# Mutating a nanobody against an organic solvent tolerance-like N-terminal domain

A protein surface that mixes aromatic, aliphatic and charged side chains poses a double problem: a binder must cover the nonpolar groups without stranding the polar ones away from water. The surface here belongs to an organic solvent tolerance-like N-terminal domain-containing protein from Pectobacteriaceae, and the binder is a nanobody. All structures and binding outcomes below are computed predictions, not measurements.

Target sequence: MKKGLFFLLAFMSMNVSAECWVVNNIKGQAAYNENSYQFKDSRLLEGDIHLTIAEGNISIKQNGTLYGEGMKFIPVSKNAIIGTDRSFGDTMIDSWAITKENKVLFSRINLSKDTPEMNSTTALVGDVIGKC

Starting nanobody: EVQLQASGGGFVQPGGSLRLSCAASGSLFGIYIMGWFRQAPGKEREFVSAIGIYGEGFSYYADSVKGRFTISRDNSKNTVYLQMNSLRAEDTATYYCAPSKKVDGKWIALYWGQGTQVTVSS

Backbone model:
Amino acid sequence: MKKGLFFLLAFMSMNVSAECWVVNNIKGQAAYNENSYQFKDSRLLEGDIHLTIAEGNISIKQNGTLYGEGMKFIPVSKNAIIGTDRSFGDTMIDSWAITKENKVLFSRINLSKDTPEMNSTTALVGDVIGKC
Amino acid sequence: EVQLQASGGGFVQPGGSLRLSCAASGSLFGIYIMGWFRQAPGKEREFVSAIGIYGEGFSYYADSVKGRFTISRDNSKNTVYLQMNSLRAEDTATYYCAPSKKVDGKWIALYWGQGTQVTVSS
């Protein structure tokens, strides 16, 4: 009896929810080496984004098309992920989070070996407008 | 998937001019160096020109086109341009625009769209 109760509690604590959010109105600033790291409004992630966070299935779709292909995403929690990409001589680090106030938070760091003018930091905030 | 459409090609006499345009999807356009590449019949694709994301003094040219070609971009229209002046027969090729990156000293395209034909006939 005691072992069965502990097993049930452990089993319940290992469940992971799958969530899909529709987000938009993502705005913020980016600073690129190209203009001496002056912050300017960013056009990254314009339009509607579908963010899926589930075990074994993390995807980002913009207008029905996969975004960030080649990135390795790791769930940090049920509502936050970090992604890395080491392609084409770049180091790219992305983070995404959904807040309980129905906001989406995004950041990116990019370091480019061969085109250091593209070295950058980006910080964006947007709105959760629905589930998918 | 990135949507890229090059246009503005045509037939022109040597010494003439053409202006190529490339429309790209908005979010892709705002975060990449954009480049022009060309491929003549029977030859490999080669780099022509590239421009930084803001277009503020960061442009790159193959030696064969320096002084004759000018790259520019209009971020409000999600468009990059290639002004080609003093055209020569050897400029005859299909021209492609692409988000671009320099890797180990070479310009490469990250994705290819449809090209536009430029024919310079003497």
């Amino acid at each position: 009896m005691k072992k069965g109760l502990f097993f049930l509690l452990a089993f319940m604590s290992m469940n992971v929810s799958a969530e899909c959010w529709v987000v938009n109105n993502i705005k913020g600033q980016a600073a690129y080496n190209e203009n001496s790291y002056q912050f300017k409004d960013s056009r990254l992630l314009e339009g509607d984004i579908h963010l899926t966070i589930a075990e074994g299935n993390i995807s980002i779709k913009q207008n029905g098309t996969l975004y960030g292909e080649g990135m390795k995403f790791i769930p940090v929690s049920k509502n936050a992920i970090i992604g890395t990409d080491r392609s084409f001589g770049d180091t790219m680090i992305d983070s995404w989070a959904i807040t309980k106030e129905n906001k989406v938070l995004f950041s990116r760091i990019n370091l480019s070996k061969d085109t250091p003018e593209m070295n950058s930091t980006t910080a964006l905030v947007g709105d959760v407008i629905g589930k998918c | 998937e990135v949507q890229l459409q090059a246009s503005g090609g045509g037939f022109v006499q040597p010494g003439g001019s053409l202006r190529l345009s490339c429309a790209a999807s908005g979010s892709l356009f705002g975060i990449y160096i954009m480049g022009w590449f060309r491929q003549a019949p029977g030859k490999e694709r080669e780099f022509v020109s590239a421009i930084g994301i803001y277009g503020e003094g960061f442009s790159y040219y193959a030696d064969s086109v320096k002084g004759r070609f000018t790259i520019s971009r209009d971020n409000s229209k999600n468009t990059v341009y290639l002004q080609m002046n003093s055209l020569r027969a050897e400029d005859t090729a299909t021209y492609y625009c692409a988000p671009s990156k320099k890797v180990d000293g070479k310009w490469i395209a990250l994705y290819w769209g449809q090209g536009t034909q430029v024919t310079v006939s003497s």

Residues are numbered sequentially along each chain, not by an antibody scheme. Each variant is made from, and compared with, the best design so far, called the incumbent. The first incumbent is the starting nanobody, which has no reliably predicted placement on the target.

## F58R and D104Y

Carrying F58R in CDR2 and D104Y in CDR3, the binder is predicted to bind less readily. The pair makes it more positive, but neither design docks convincingly, so contacts cannot explain the decline. Both mutations are dropped.

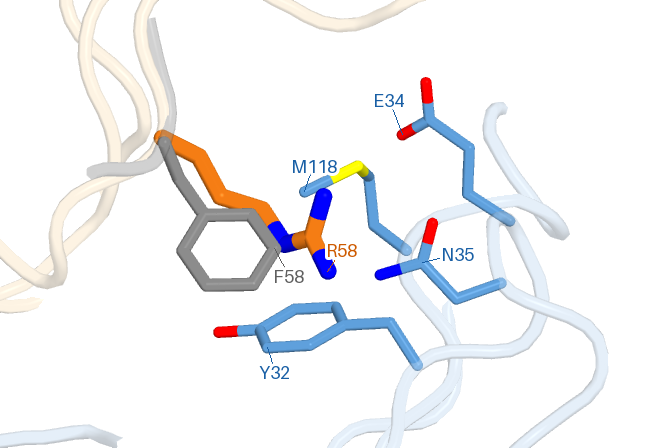
F58R near target Y32, E34, N35 and M118, with the old binder overlaid on the new pose; old side chains are gray, new ones orange and target residues blue. Each close-up shows one of several predicted models, with close polar atoms joined by dashes; some don't hold up in repeat predictions, and the text doesn't count them.

## I53E and K101L

The predicted effect of I53E in CDR2 with K101L in CDR3 is negative. One loop gains an acid and the other loses a base. Placement stays uncertain, leaving the cause unknown, and the incumbent stands.

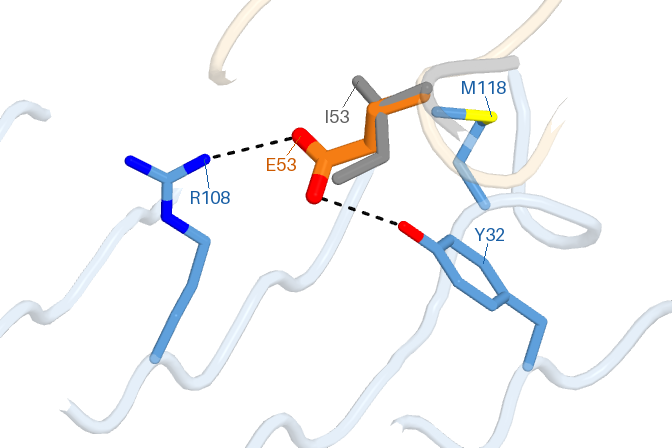
I53E near target Y32, R108 and M118, with the old binder overlaid on the new pose.

## I108R

With I108R in CDR3, the binder is expected to bind less avidly. A branched hydrocarbon becomes a long cation, again without a dependable structure to interpret. The isoleucine stays.

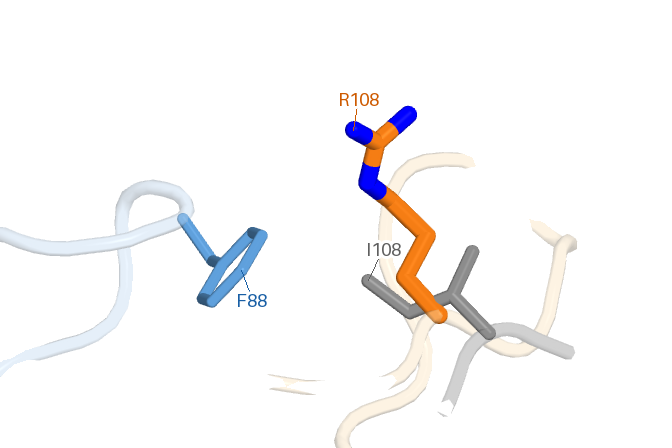
I108R beside target F88.

## F29T

Given F29T in CDR1, the binder is predicted to bind more readily. A credible complex now emerges, in which T29 rests against target L44 and Y67 and forms backbone hydrogen bonds with target Y67 and R108. The compact threonine plausibly lets the loop approach more closely than a phenyl ring allows. This variant becomes the incumbent.

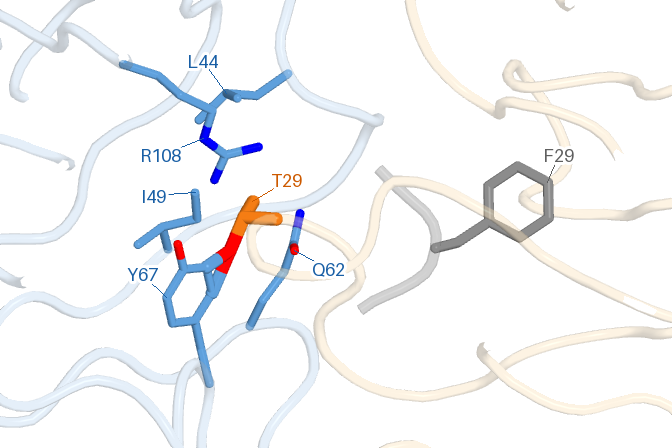
F29T among target L44, Q62, Y67 and R108, with the old binder overlaid on the new pose.

## V103T and G105D

The modelled effect of V103T with G105D, both in CDR3, is strongly negative. In the incumbent, V103 lies against target F88 and G105 grazes target D114; the variant has no reliable placement. A hydroxyl beside the ring or a carboxylate beside the acid could be responsible. Neither mutation is kept.

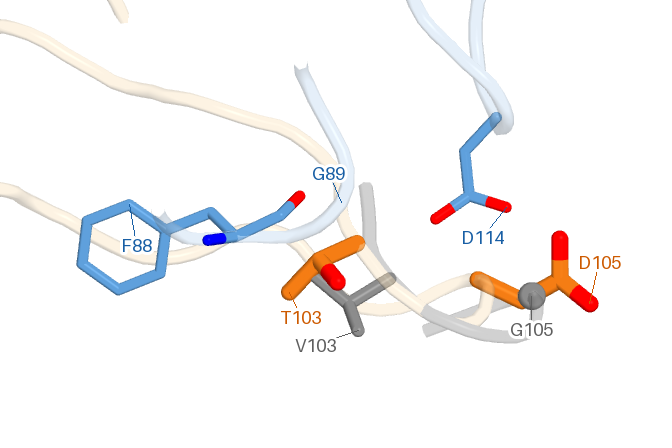
V103T and G105D near target F88, G89 and D114.

## L28Y

With L28Y in CDR1, the binder is expected to bind far less avidly. The leucine sits against target L45, and the complex becomes uncertain without it. The larger, rigid tyrosine may fit that aliphatic contact poorly. L28 stays.

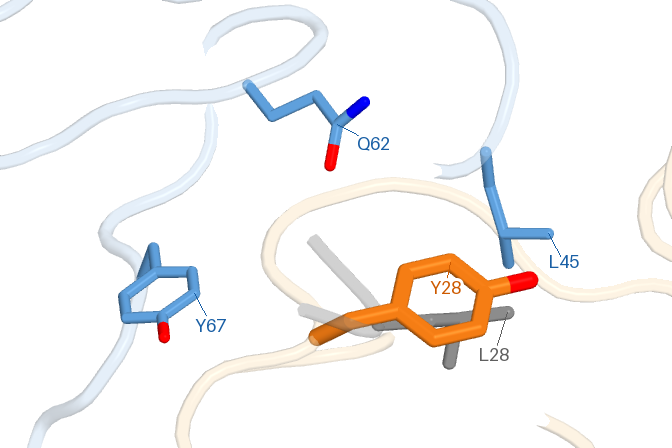
L28Y near target L45, Q62 and Y67, with the variant overlaid on the earlier pose.

## I33Y and I108M

Bearing I33Y in CDR1 and I108M in CDR3, the binder is predicted to bind much less readily. Binder I33 lies against target T115 and M118, and binder I108 against target F88. The variant no longer docks convincingly, suggesting that shape matters at one or both nonpolar contacts. It is discarded.

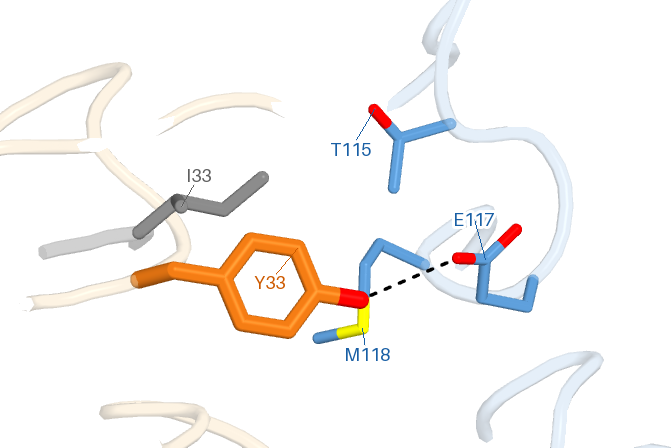
I33Y beside target T115, E117 and M118.

## G26H and Y54F

The computed effect of G26H in CDR1 with Y54F in CDR2 is negative. H26 presses on target Q62, which the glycine only brushed, but neighboring binder S27 loses target Y67. Meanwhile, binder Y54 rested on target Y32 and L45, whereas F54 merely skims target Y32 and R43. The lost packing may outweigh the gain, and the incumbent holds.

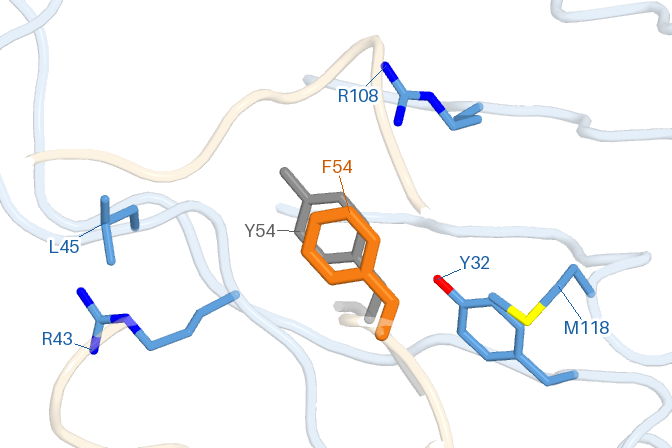
Y54F among target Y32, R43, L45 and R108.

## Y32F and K102G

With Y32F in CDR1 and K102G in CDR3, the binder is expected to bind far less avidly. Binder Y32 hydrogen-bonds to target D90 and contacts target M92, N110 and M118, while binder K102 lies along target D114 and T115. Removing the hydroxyl and the lysine side chain leaves the placement doubtful, though their separate costs are unknown. Both mutations are rejected.

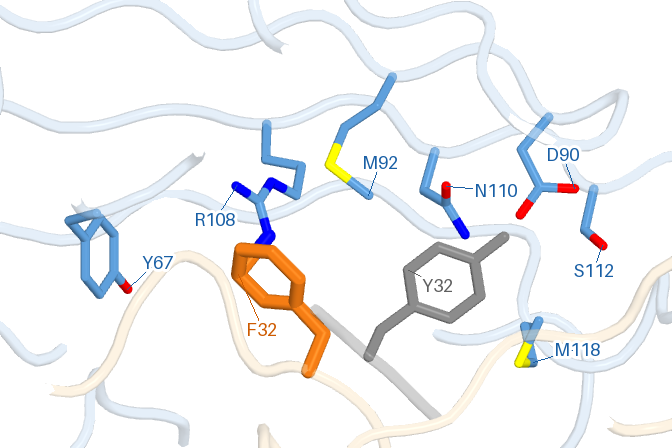
Binder Y32F near target D90, M92, N110 and M118.

## S27H and G57T

Carrying S27H in CDR1 and G57T in CDR2, the binder is predicted to bind much less readily. Binder S27 hydrogen-bonds to target Q62 and touches target Y67; binder G57 makes a backbone hydrogen bond with target E34. No trustworthy complex survives, perhaps because a larger residue disturbs one of these close approaches. The incumbent remains.

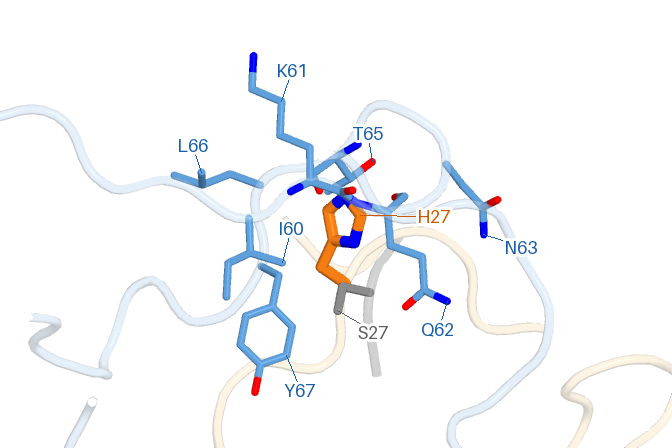
S27H near target Q62, T65 and Y67, with the variant overlaid on the earlier pose.

## G30N and F58T

The predicted effect of G30N in CDR1 with F58T in CDR2 is strongly positive. Where G30 only grazed target Y67, M92 and R108, N30 settles against target G68. T58 preserves the phenylalanine's contact with target E117 and hydrogen-bonds to target E34, previously engaged through a backbone bond, although binder G57 loses its own bond to E34. A small hydroxyl-bearing residue plausibly suits these acids, but the credit cannot be divided. Both mutations enter the incumbent.

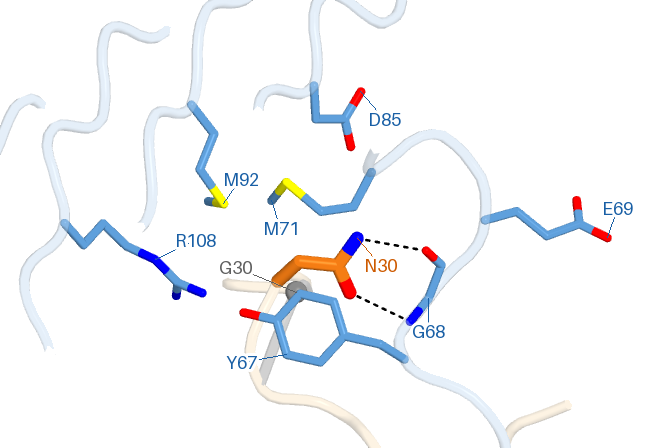
G30N near target Y67, G68, M92 and R108.

## S27V and G52Y

With S27V in CDR1 and G52Y in CDR2, the binder is expected to bind about as before. V27 keeps target Y67 and adds backbone-to-backbone bonds with target L66 and G68. Y52 hydrogen-bonds to target E117 and covers target M118, which the glycine scarcely reached. The binder shifts, however: its T29 gains target D85 and M92 but loses the bond to target R108, and its Y32 and I33 lose target M92 and T115, respectively. Gains and losses appear to cancel, and the incumbent is retained.

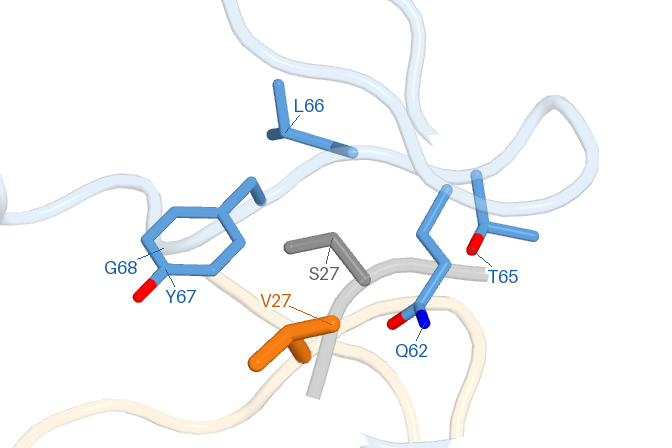
S27V beside target Q62, L66, Y67 and G68.

## E56D and T58V

Given E56D and T58V in CDR2, the binder is predicted to bind roughly as readily as before. The shorter D56 keeps the salt bridge to target K40 and the backbone bond to target E34, and hydrogen-bonds to target N35. V58 has no hydroxyl, yet makes a backbone bond with E34 and touches target E117 and M118. These conservative replacements seem tolerated together, but are not adopted.

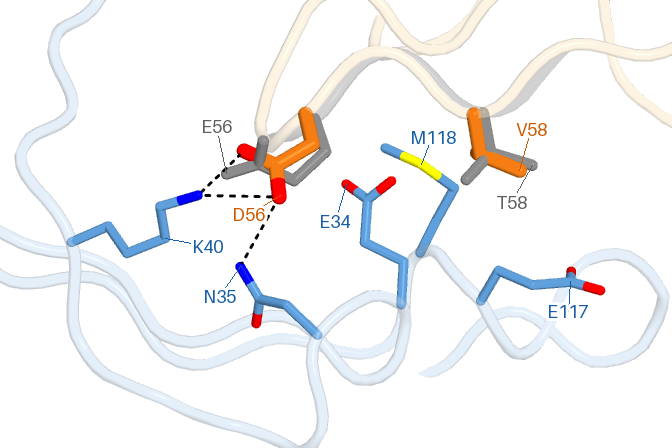
E56D and T58V among target E34, N35, K40, E117 and M118.

## G52V

The modelled effect of G52V in CDR2 is strongly negative. Valine makes fuller contact with target M118, and binder Y32 gains target R108. Yet binder Y54 loses target Y32, and binder Y60 and W107 both lose target T115. Since tyrosine was tolerated here alongside S27V, size alone is an unlikely cause; branching next to the backbone may displace neighboring contacts. G52 stays.

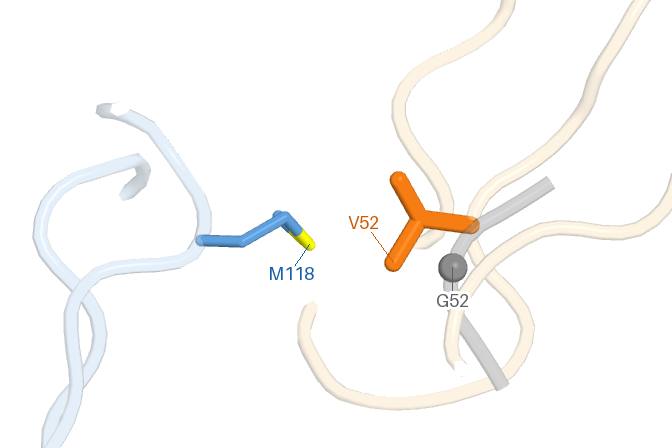
G52V beside target M118.

## Y54F and G105R

With Y54F in CDR2 and G105R in CDR3, the binder is expected to bind less avidly. F54 retains target Y32 but gives up target L44 and L45. R105, like the glycine, only brushes target D114, forming no salt bridge. Both variants containing Y54F decline, which hints that a polar tip matters here, though neither isolates it. The incumbent stands.

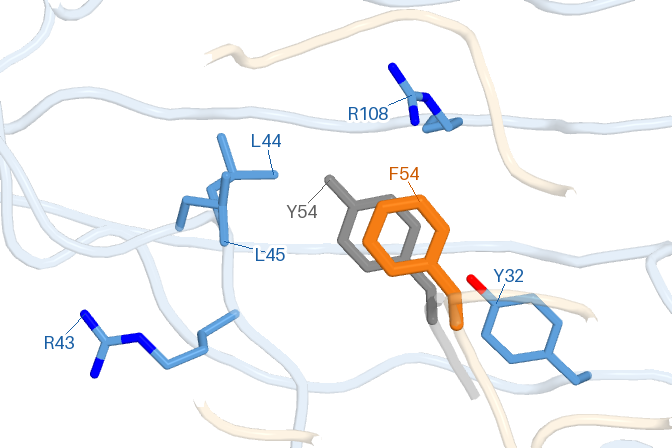
Y54F among target Y32, R43, L44 and L45.

## L28I and G52R

Bearing L28I in CDR1 and G52R in CDR2, the binder is predicted to bind much less readily. In the incumbent, L28 and G52 make only glancing contact with target Q62 and M118, respectively, which does little to explain why the variant's placement becomes unreliable. Both mutations are dropped.

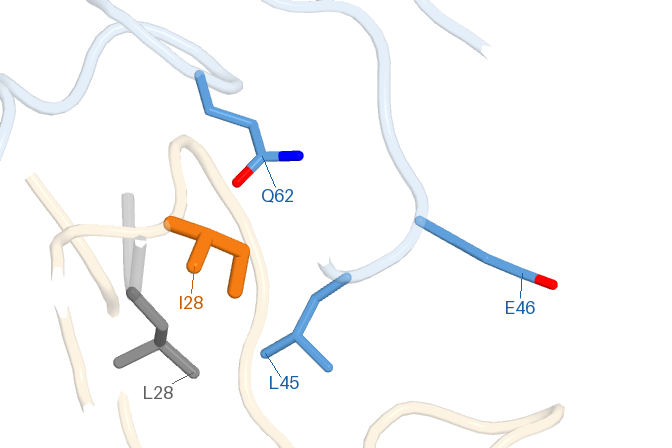
L28I near target L45, E46 and Q62, with the variant overlaid on the earlier pose.

## Y32V and Y54R

The computed effect of Y32V in CDR1 with Y54R in CDR2 is positive. Binder V32 surrenders the tyrosine's hydrogen bonds to target D90 and S112 and only skims target M92, N110, S112 and M118. R54 leaves target L44 and L45, but still lies on target Y32 and forms a salt bridge with target E46, despite the like charge of target R108 nearby. That ion pair may outweigh the losses, although neither mutation is tested alone. This variant becomes the incumbent.

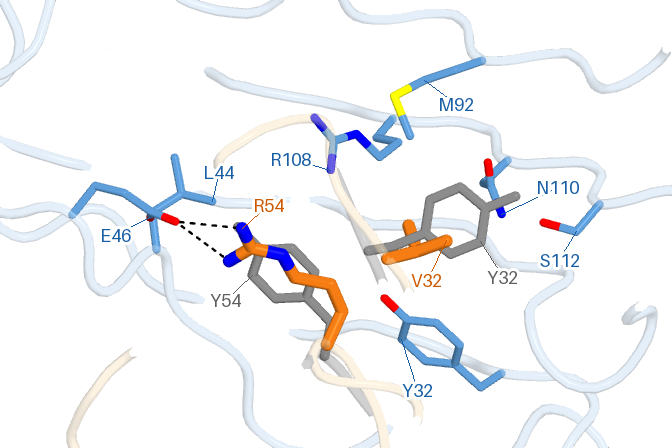
Binder Y32V and Y54R among target Y32, E46, M92, R108 and S112.

## S27Y and G57Y

With S27Y in CDR1 and G57Y in CDR2, the binder is expected to bind far less avidly. Y27 touches target Q62 more lightly than the serine did, and Y57 gets no better hold on target E34 than the glycine. Binder R54 also loses its salt bridge to target E46, a plausible source of the decline. Neither tyrosine is kept.

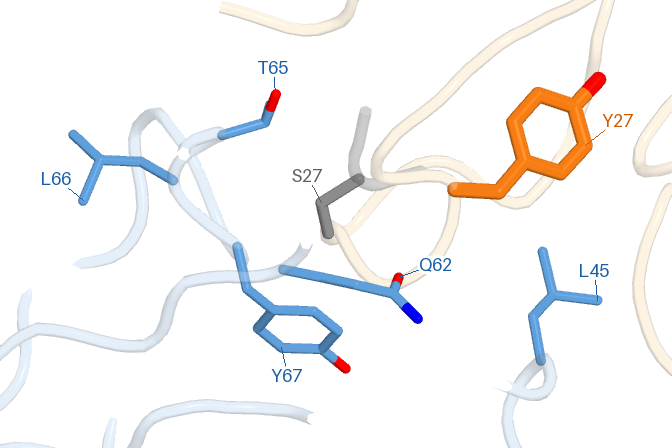
S27Y near target L45, Q62, T65 and Y67.

## The resulting design

The best design overall carries F29T, G30N, Y32V, Y54R and F58T. It is predicted to bind far better than the starting nanobody, through a confidently modelled interface.

Final nanobody: EVQLQASGGGFVQPGGSLRLSCAASGSLTNIVIMGWFRQAPGKEREFVSAIGIRGEGTSYYADSVKGRFTISRDNSKNTVYLQMNSLRAEDTATYYCAPSKKVDGKWIALYWGQGTQVTVSS

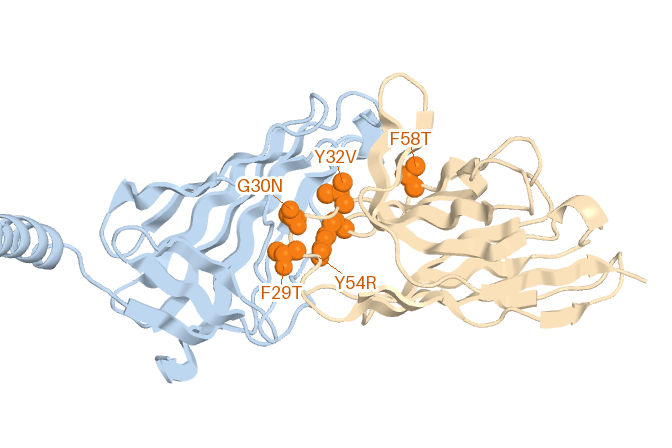
The final complex, with the target pale blue, the binder pale orange and side chains that differ from the start as orange spheres.

## What the target asks of a binder

In CDR1, the predictions favor a compact threonine at 29 against target L44 and Y67, with a backbone bond to target R108. They also favor N30 against target G68, S27 beside target Q62, and I33 on target T115 and M118. The hydrogen bonds of binder Y32 appear dispensable, at least when R54 is present.

In CDR2, they favor R54 reaching target E46, an acid at 56, and a small threonine or valine at 58 beside target E34 and E117. Framework Y60 adds contact with target T115 and E117.

In CDR3, the modelled interface gathers nonpolar V103, I108 and L110 around target F88, together with K101, which also pairs with target D90. Binder K102 and W107 lie against target T115.

The predictions argue against tyrosine at 28 and valine at 52. Less certainly, because the mutations come in pairs, they disfavor phenylalanine at 54, aromatic rings at 27 and 33, larger residues at 57 and charge at 105. A new local contact is seldom favored when it costs established ones elsewhere.